Engineer: The target is a type II toxin-antitoxin system RelE/ParE family toxin from Lactobacillaceae.

Target sequence: MIAYMLSLSMKRVQFIFDKNSDGDSDFADFLDSVPKKERTKLVSVIQKIQEVGLQEAFKMQWAAKLEDNLYEIRTRIGKEYLRGIYFHLEENQYVITHGFKKKTNKTPLKELDRGRQRRDRFMENNN

Starting minibinder sequence: MTEEERLERRLYILNNQYLQAAKHAVGLEPADGGKPSPEEIAAFERVDAIYEAIKQTDAQLVAL

Predicted complex (target, then binder):
Amino acid sequence: MIAYMLSLSMKRVQFIFDKNSDGDSDFADFLDSVPKKERTKLVSVIQKIQEVGLQEAFKMQWAAKLEDNLYEIRTRIGKEYLRGIYFHLEENQYVITHGFKKKTNKTPLKELDRGRQRRDRFMENNN
Amino acid sequence: MTEEERLERRLYILNNQYLQAAKHAVGLEPADGGKPSPEEIAAFERVDAIYEAIKQTDAQLVAL
């Protein structure tokens, strides 16, 4: 698995990538599917949120709430709008379920459904 | 040291290098969206090279 956010230093927020039963990460696959500049920008935004925390991230509009315990990380590069769906697990730990390129003004219902399903699955397996 | 431990250590180093290189490259983007400098081009090439090394190392670890 590609481990992006592993650092020994304490962070305000820690993002973890969700894994399928075969050990693959949908978010890692998304990062591999996009051009290097888009990938680099999205990873940089995630790292910045980890350093400064979500209160600042919401203020700066790097993150937004979609519904109860479902959020998105937001960045733009040129005409491309990149999103990462995540939820809160516990304490300072958050789980990114997947990423996508936004083509409309609204988060597509299928991406919301996918995020809900992955969150519910993850939370069920941790109980 | 086992091969697994060696590859895990390598991933740790590469991930830290990736994050530092990414921060540097993004900081070189021109504010006005103008032509990228040679420094910006090289910085993103380095970021991509580290990313490919991470993928290769991860694949080796998974294959164990």

Analyst: The structures and binding effects here are model predictions, so experiments might show something different.

Engineer: The first variant combines p.Lys35Gly, in a binder loop with no steady target contact, with p.Tyr51Arg and p.Lys55Arg in helix 2. Tyr51 rests against target Ile2, Tyr4 and Arg39 and hydrogen-bonds to target Asp32, with which Lys55 forms a salt bridge. Would this variant be preferred over the start?

Analyst: No, the start is predicted to bind far better and remains the current lead. The variant has no reliable placement on the target, so contacts cannot tell us which substitution is responsible.

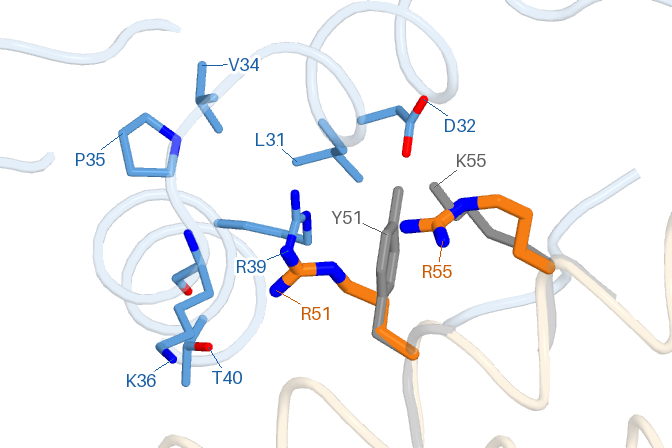
Substitutions p.Tyr51Arg and p.Lys55Arg are overlaid on the starting pose near target Asp32 and Arg39, with old side chains gray, new ones orange and target residues blue. Here and below, any dashes link polar atoms that lie close in one sampled model; the text goes by what most predictions agree on, which may be fewer bonds.

Engineer: Is binding preserved with p.Lys55Arg alone, replacing the lysine that pairs with target Asp32?

Analyst: No, predicted binding is reduced. Arg55 holds no steady contact, although binder Glu45 gains a salt bridge to target Lys36. Keeping the positive charge apparently does not secure the original pairing in this background.

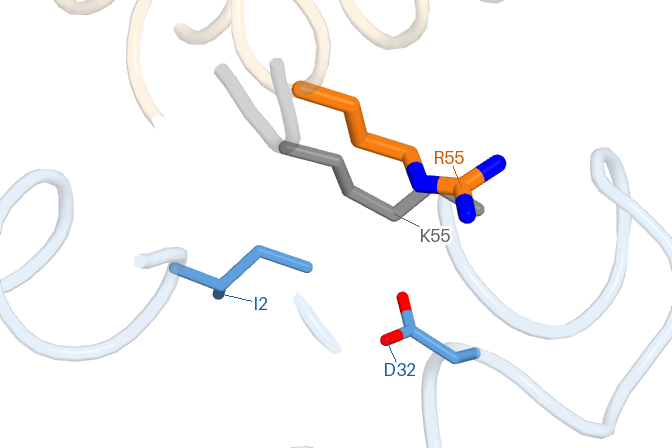
Substitution p.Lys55Arg is shown with target Ile2 and Asp32.

Engineer: Binder Asp58, in helix 2, lies against target Met1 and Ile2. What does p.Asp58Lys do to complex formation?

Analyst: It is predicted to leave it about the same, so the current lead stays. Lys58 gives up those contacts, while binder Tyr51 gains packing against target Asp32. The aspartate's contacts probably contribute little.

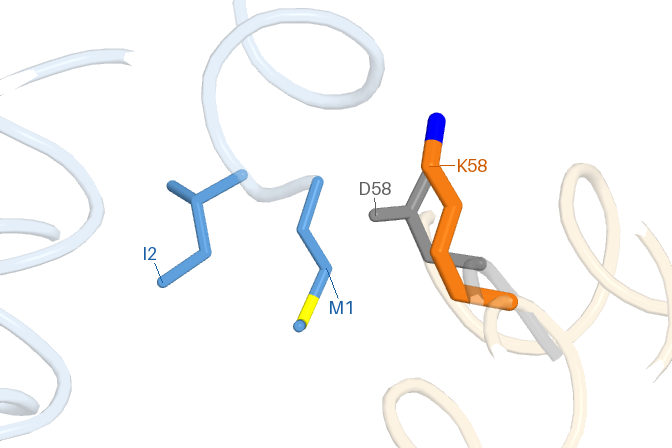
Substitution p.Asp58Lys is shown with target Met1 and Ile2.

Engineer: Suppose p.Lys55Arg and p.Asp58Lys join p.Val62Lys, at a helix 2 position without steady target contact. Would that variant be preferred?

Analyst: Yes, it is predicted to bind better, and all three substitutions carry forward. The pose shifts: Arg55 pairs with target Asp32, Lys58 grazes target Ala28, and Lys62 forms a salt bridge with target Asp24. Binder Asp48 switches its salt bridge from target Arg39 to Lys36, and binder Val26 gains contact with target Ser44. A more positive helix end plausibly suits these target aspartates, but Lys62 is never tested alone, so credit belongs to the combination.

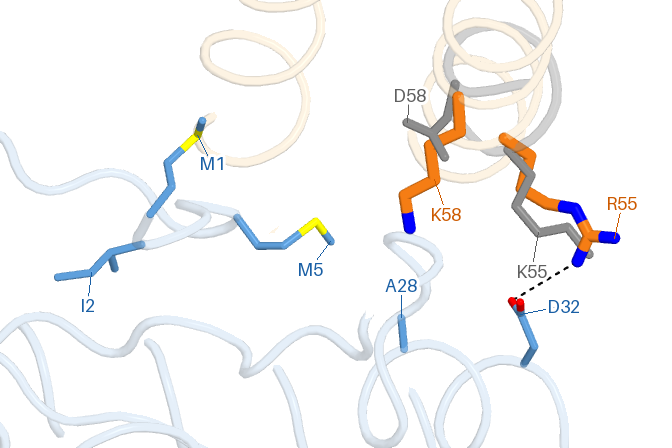
Substitutions p.Lys55Arg and p.Asp58Lys are shown with target Met1, Ile2, Ala28 and Asp32.

Engineer: Next are p.Tyr12Phe in helix 1, p.Asp32Ser in the binder's loop, and p.Tyr51Arg. In the current lead, only Tyr51 of these makes steady contact, hydrogen-bonding to target Asp32 and leaning on target Arg39. Is binding preserved?

Analyst: No, it is predicted to fall sharply. Phe12 and Ser32 make no steady contact either. Arg51 forms a salt bridge with target Asp32 but sits against the like-charged target Arg39. The pose shifts, and binder Asp48 loses its packing against target Lys36. Repulsion may contribute, though the substitutions are not separated.

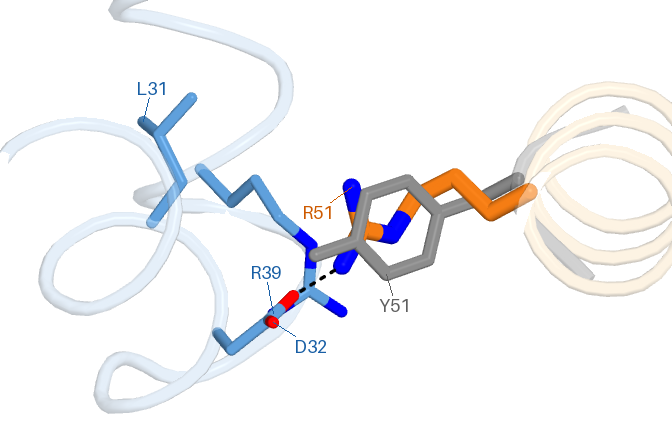
Substitution p.Tyr51Arg is shown with target Leu31, Asp32 and Arg39.

Engineer: Binder Tyr18, in helix 1, sits against target Val43. Predict the effect of p.Tyr18His on complex formation.

Analyst: It is predicted to be strongly disfavoured, and no dependable pose emerges. Histidine is smaller and more polar, so it may cover the hydrophobic valine less well than tyrosine does.

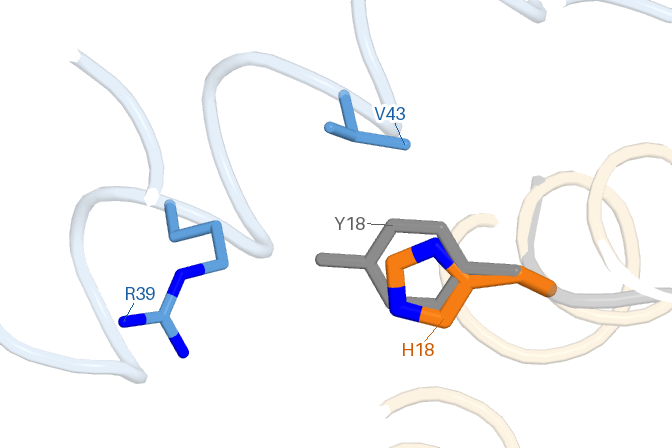
Substitution p.Tyr18His is overlaid on the earlier pose beside target Arg39 and Val43.

Engineer: Take p.Asn16Gln and p.Leu19Trp in helix 1 with p.Val47Asn in helix 2. Asn16 brushes target Ser7 and Lys11, Leu19 meets target Val43 and Gln47, and Val47 meets target Thr40. Would this variant be preferred?

Analyst: No, the current lead is predicted to bind far better. The variant cannot be placed with confidence. Tryptophan could crowd the leucine's site, and asparagine puts a polar amide where a nonpolar group was packed, but any of the three might be responsible.

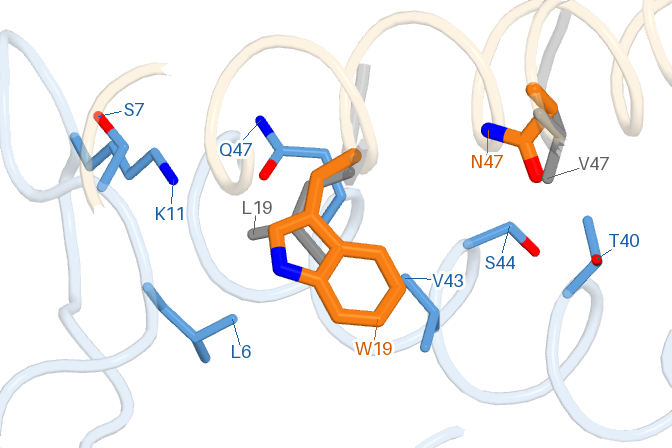
Substitutions p.Leu19Trp and p.Val47Asn are overlaid on the earlier pose near target Thr40, Val43 and Gln47.

Engineer: Binder Gln20, in helix 1, hydrogen-bonds to target Glu51. Is binding preserved with p.Gln20Ile?

Analyst: No, it is expected to weaken. Ile20 finds no lasting contact. Its side chain cannot form hydrogen bonds, so the likely cost is a polar interaction lost with no packing in return.

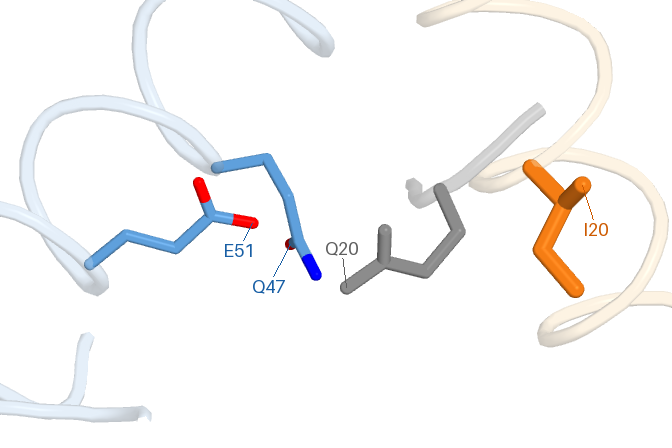
Substitution p.Gln20Ile is shown with target Gln47 and Glu51.

Engineer: Binder Lys23, also in helix 1, lies along target Gln47, Lys48 and Glu51, forming a salt bridge with the glutamate. How does p.Lys23Ile affect complex formation?

Analyst: It is predicted to be essentially unaffected, and the substitution is not kept. Ile23 nestles against target Ser44, Gln47 and Lys48. Nonpolar packing may make up for the missing salt bridge.

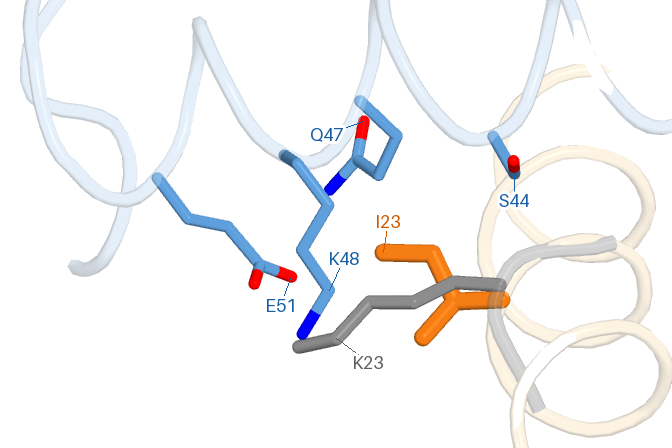
Substitution p.Lys23Ile is shown with target Ser44, Gln47, Lys48 and Glu51.

Engineer: Now p.Lys23Val replaces that lysine, p.Glu45Arg changes a helix 2 residue with no steady contact, and p.Tyr51Arg replaces the ring beside target Asp32 and Arg39. Would this variant be preferred?

Analyst: No, neither is predicted to bind better, so the current lead stays. The binder adopts a different pose. Val23 touches target Gln47, Arg45 has no steady partner, and Arg51 pairs with target Asp32 close to the positive target Arg39. These contacts do not explain why this combination fares better than the earlier ones containing Arg51.

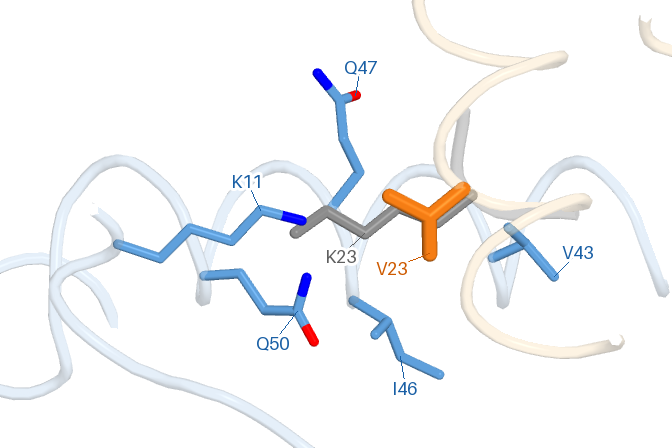
Substitution p.Lys23Val is shown near target Val43, Gln47 and Gln50, with the earlier binder overlaid on the new pose.

Engineer: Binder Ala22, in helix 1, rests on target Ser44. What is the prediction for complex formation with p.Ala22Gln?

Analyst: It is predicted to be strongly disfavoured, with no trustworthy bound arrangement. Alanine probably fits where the two helices approach closely, leaving too little room for glutamine.

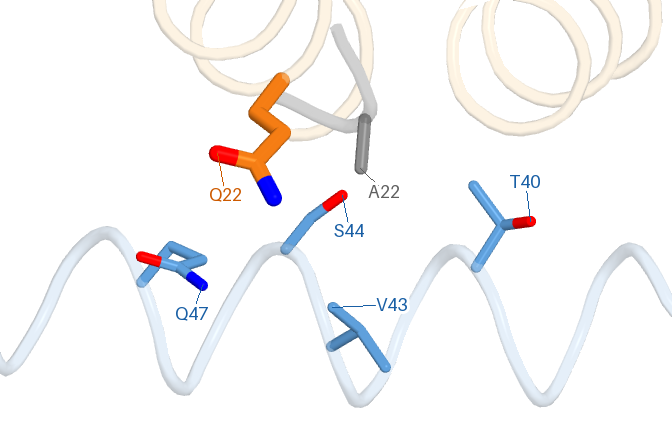
Substitution p.Ala22Gln is shown with target Thr40, Val43, Ser44 and Gln47.

Engineer: Binder Asn16 only skims target Ser7 and Lys11. Is binding preserved with p.Asn16Glu?

Analyst: No, predicted binding is greatly reduced, and the pose is uncertain. One might expect glutamate to pair with the nearby lysine, but proximity does not guarantee a salt bridge. The light original contacts do not explain so large a loss.

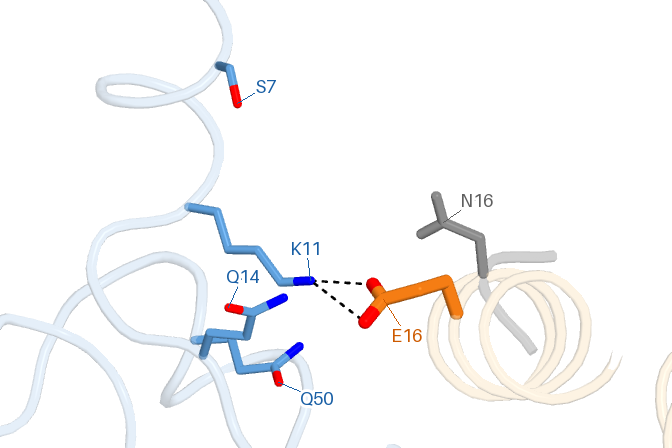
Substitution p.Asn16Glu is shown with target Ser7, Lys11, Gln14 and Gln50.

Engineer: With p.Gln20Asn, the binder side chain that hydrogen-bonds to target Glu51 becomes one carbon shorter. Would this variant be preferred?

Analyst: Yes, it is predicted to bind far better and becomes the current lead. Asn20 hydrogen-bonds to target Gln47 instead. Binder Asn16 gains a hydrogen bond to target Lys11, and binder Lys23 gains packing against target Ser44. The shorter amide keeps the bonding ability that isoleucine lacks and may let helix 1 settle more snugly.

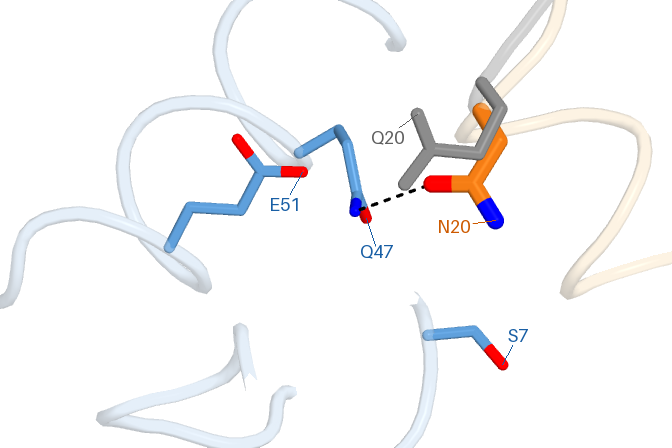
Substitution p.Gln20Asn is shown with target Ser7, Gln47 and Glu51.

Engineer: Binder Lys23 now touches target Ser44, Gln47 and Lys48 and still pairs with target Glu51. Is binding preserved with p.Lys23Val alone?

Analyst: It is predicted to be preserved and improved, so valine carries forward. Val23 keeps contact with target Ser44, Gln47 and Lys48. The salt bridge goes, as do binder Asn16's hydrogen bond to target Lys11, binder Tyr18's contact with target Arg39 and binder Ala22's with target Val43. Compact packing without a positive charge beside target Lys48 may outweigh those losses. Isoleucine also removes the charge yet brings no gain, so size or the presence of binder Asn20 may matter.

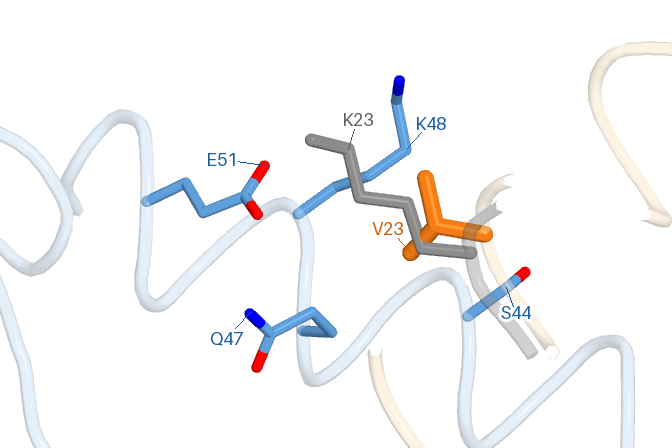
Substitution p.Lys23Val is shown with target Ser44, Gln47, Lys48 and Glu51.

Engineer: Consider p.Asn20Thr, p.Ala22Glu and p.Val23Ile together. Asn20 bonds to target Gln47, Ala22 meets target Ser44, and Val23 touches both of those and target Lys48. How does complex formation fare?

Analyst: It is predicted to be strongly disfavoured, without a convincing pose. Crowding by Glu22 would agree with the glutamine result there, but the other substitutions could also contribute.

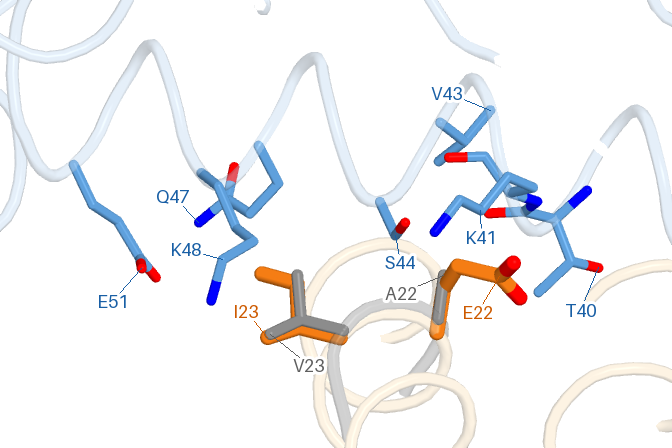
Substitutions p.Ala22Glu and p.Val23Ile are overlaid on the earlier pose near target Ser44, Gln47 and Lys48.

Engineer: Binder Tyr51 still hydrogen-bonds to target Asp32 and lies against target Arg39. Would p.Tyr51Lys be preferred?

Analyst: No, the current lead is predicted to bind far better, and the variant has no reliable pose. Tyrosine probably suits this site by engaging both oppositely charged neighbours while staying neutral. Lysine loses the ring and could repel the arginine.

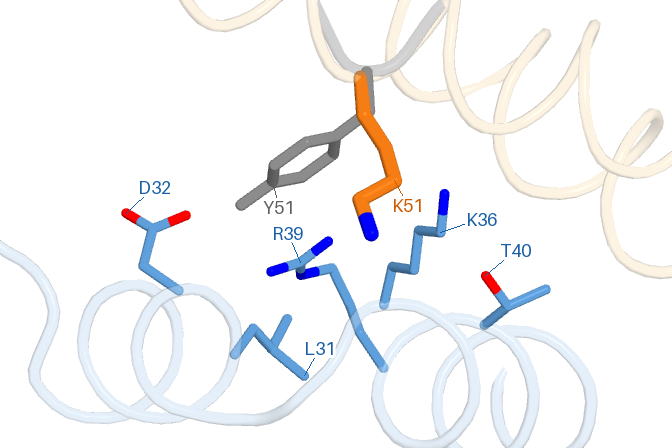
Substitution p.Tyr51Lys is overlaid on the earlier pose near target Asp32, Lys36 and Arg39.

Engineer: Another variant combines p.Asn20Arg, p.Pro30Lys and p.Tyr51Arg. Asn20 bonds to target Gln47, the loop residue Pro30 has no steady contact, and Tyr51 engages target Asp32 and Arg39. Is binding preserved?

Analyst: No, predicted binding is reduced. In a different pose, Arg20 lies against target Tyr4 and makes a backbone hydrogen bond with it, while Lys30 has no steady partner. Arg51 again pairs with target Asp32 near target Arg39. The new contacts may not repay the loss of the amide and the ring, though their separate effects are unknown.

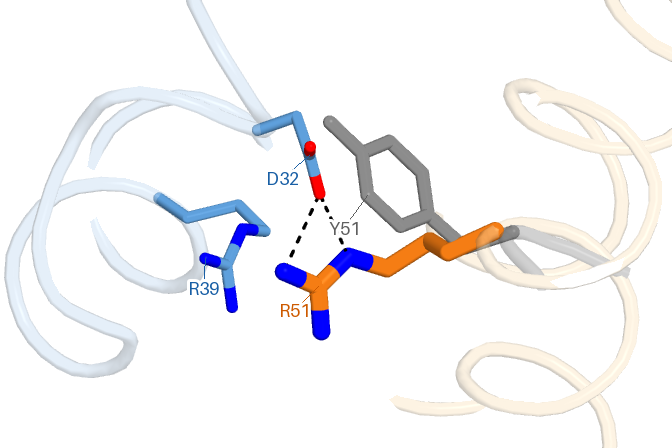
Substitution p.Tyr51Arg is shown near target Asp32 and Arg39, with the earlier binder overlaid on the new pose.

Engineer: Which design ranks best overall?

Analyst: The one carrying p.Gln20Asn, p.Lys23Val, p.Lys55Arg, p.Asp58Lys and p.Val62Lys. It is predicted to bind far better than the start, with a confidently modelled interface.

Its sequence is: MTEEERLERRLYILNNQYLNAAVHAVGLEPADGGKPSPEEIAAFERVDAIYEAIRQTKAQLKAL

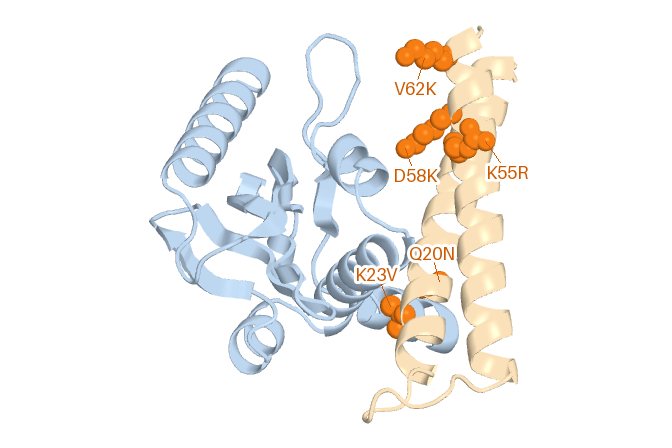
The whole final complex shows the target in pale blue and the binder in pale orange, with side chains that differ from the start as orange spheres.

Engineer: What does this target want from a binder?

Analyst: The predictions favour close packing along the target helix spanning Lys36 to Lys48. On binder helix 1, that means aromatic Tyr18 against target Val43, Leu19 against target Gln47, and a short amide at position 20 to hydrogen-bond with that glutamine. Small Ala22 and compact, nonpolar Val23 and Val26 gather around target Ser44.

On helix 2, Phe44 and Val47 cover target Thr40, and neutral Tyr51 spans target Asp32 and Arg39. Acidic side chains suit the target's lysines: binder Asp48 pairs with target Lys36, and the binder loop's Glu29 with target Lys37. Positive residues at binder positions 55, 58 and 62 are favoured as a group, although they are not among the final interface's steady contacts.

The predictions argue against long side chains at binder position 22, histidine at 18, glutamate at 16, isoleucine at 20 and lysine at 51. Arginine at 51, seen only in combinations, at best accompanies unchanged predicted binding.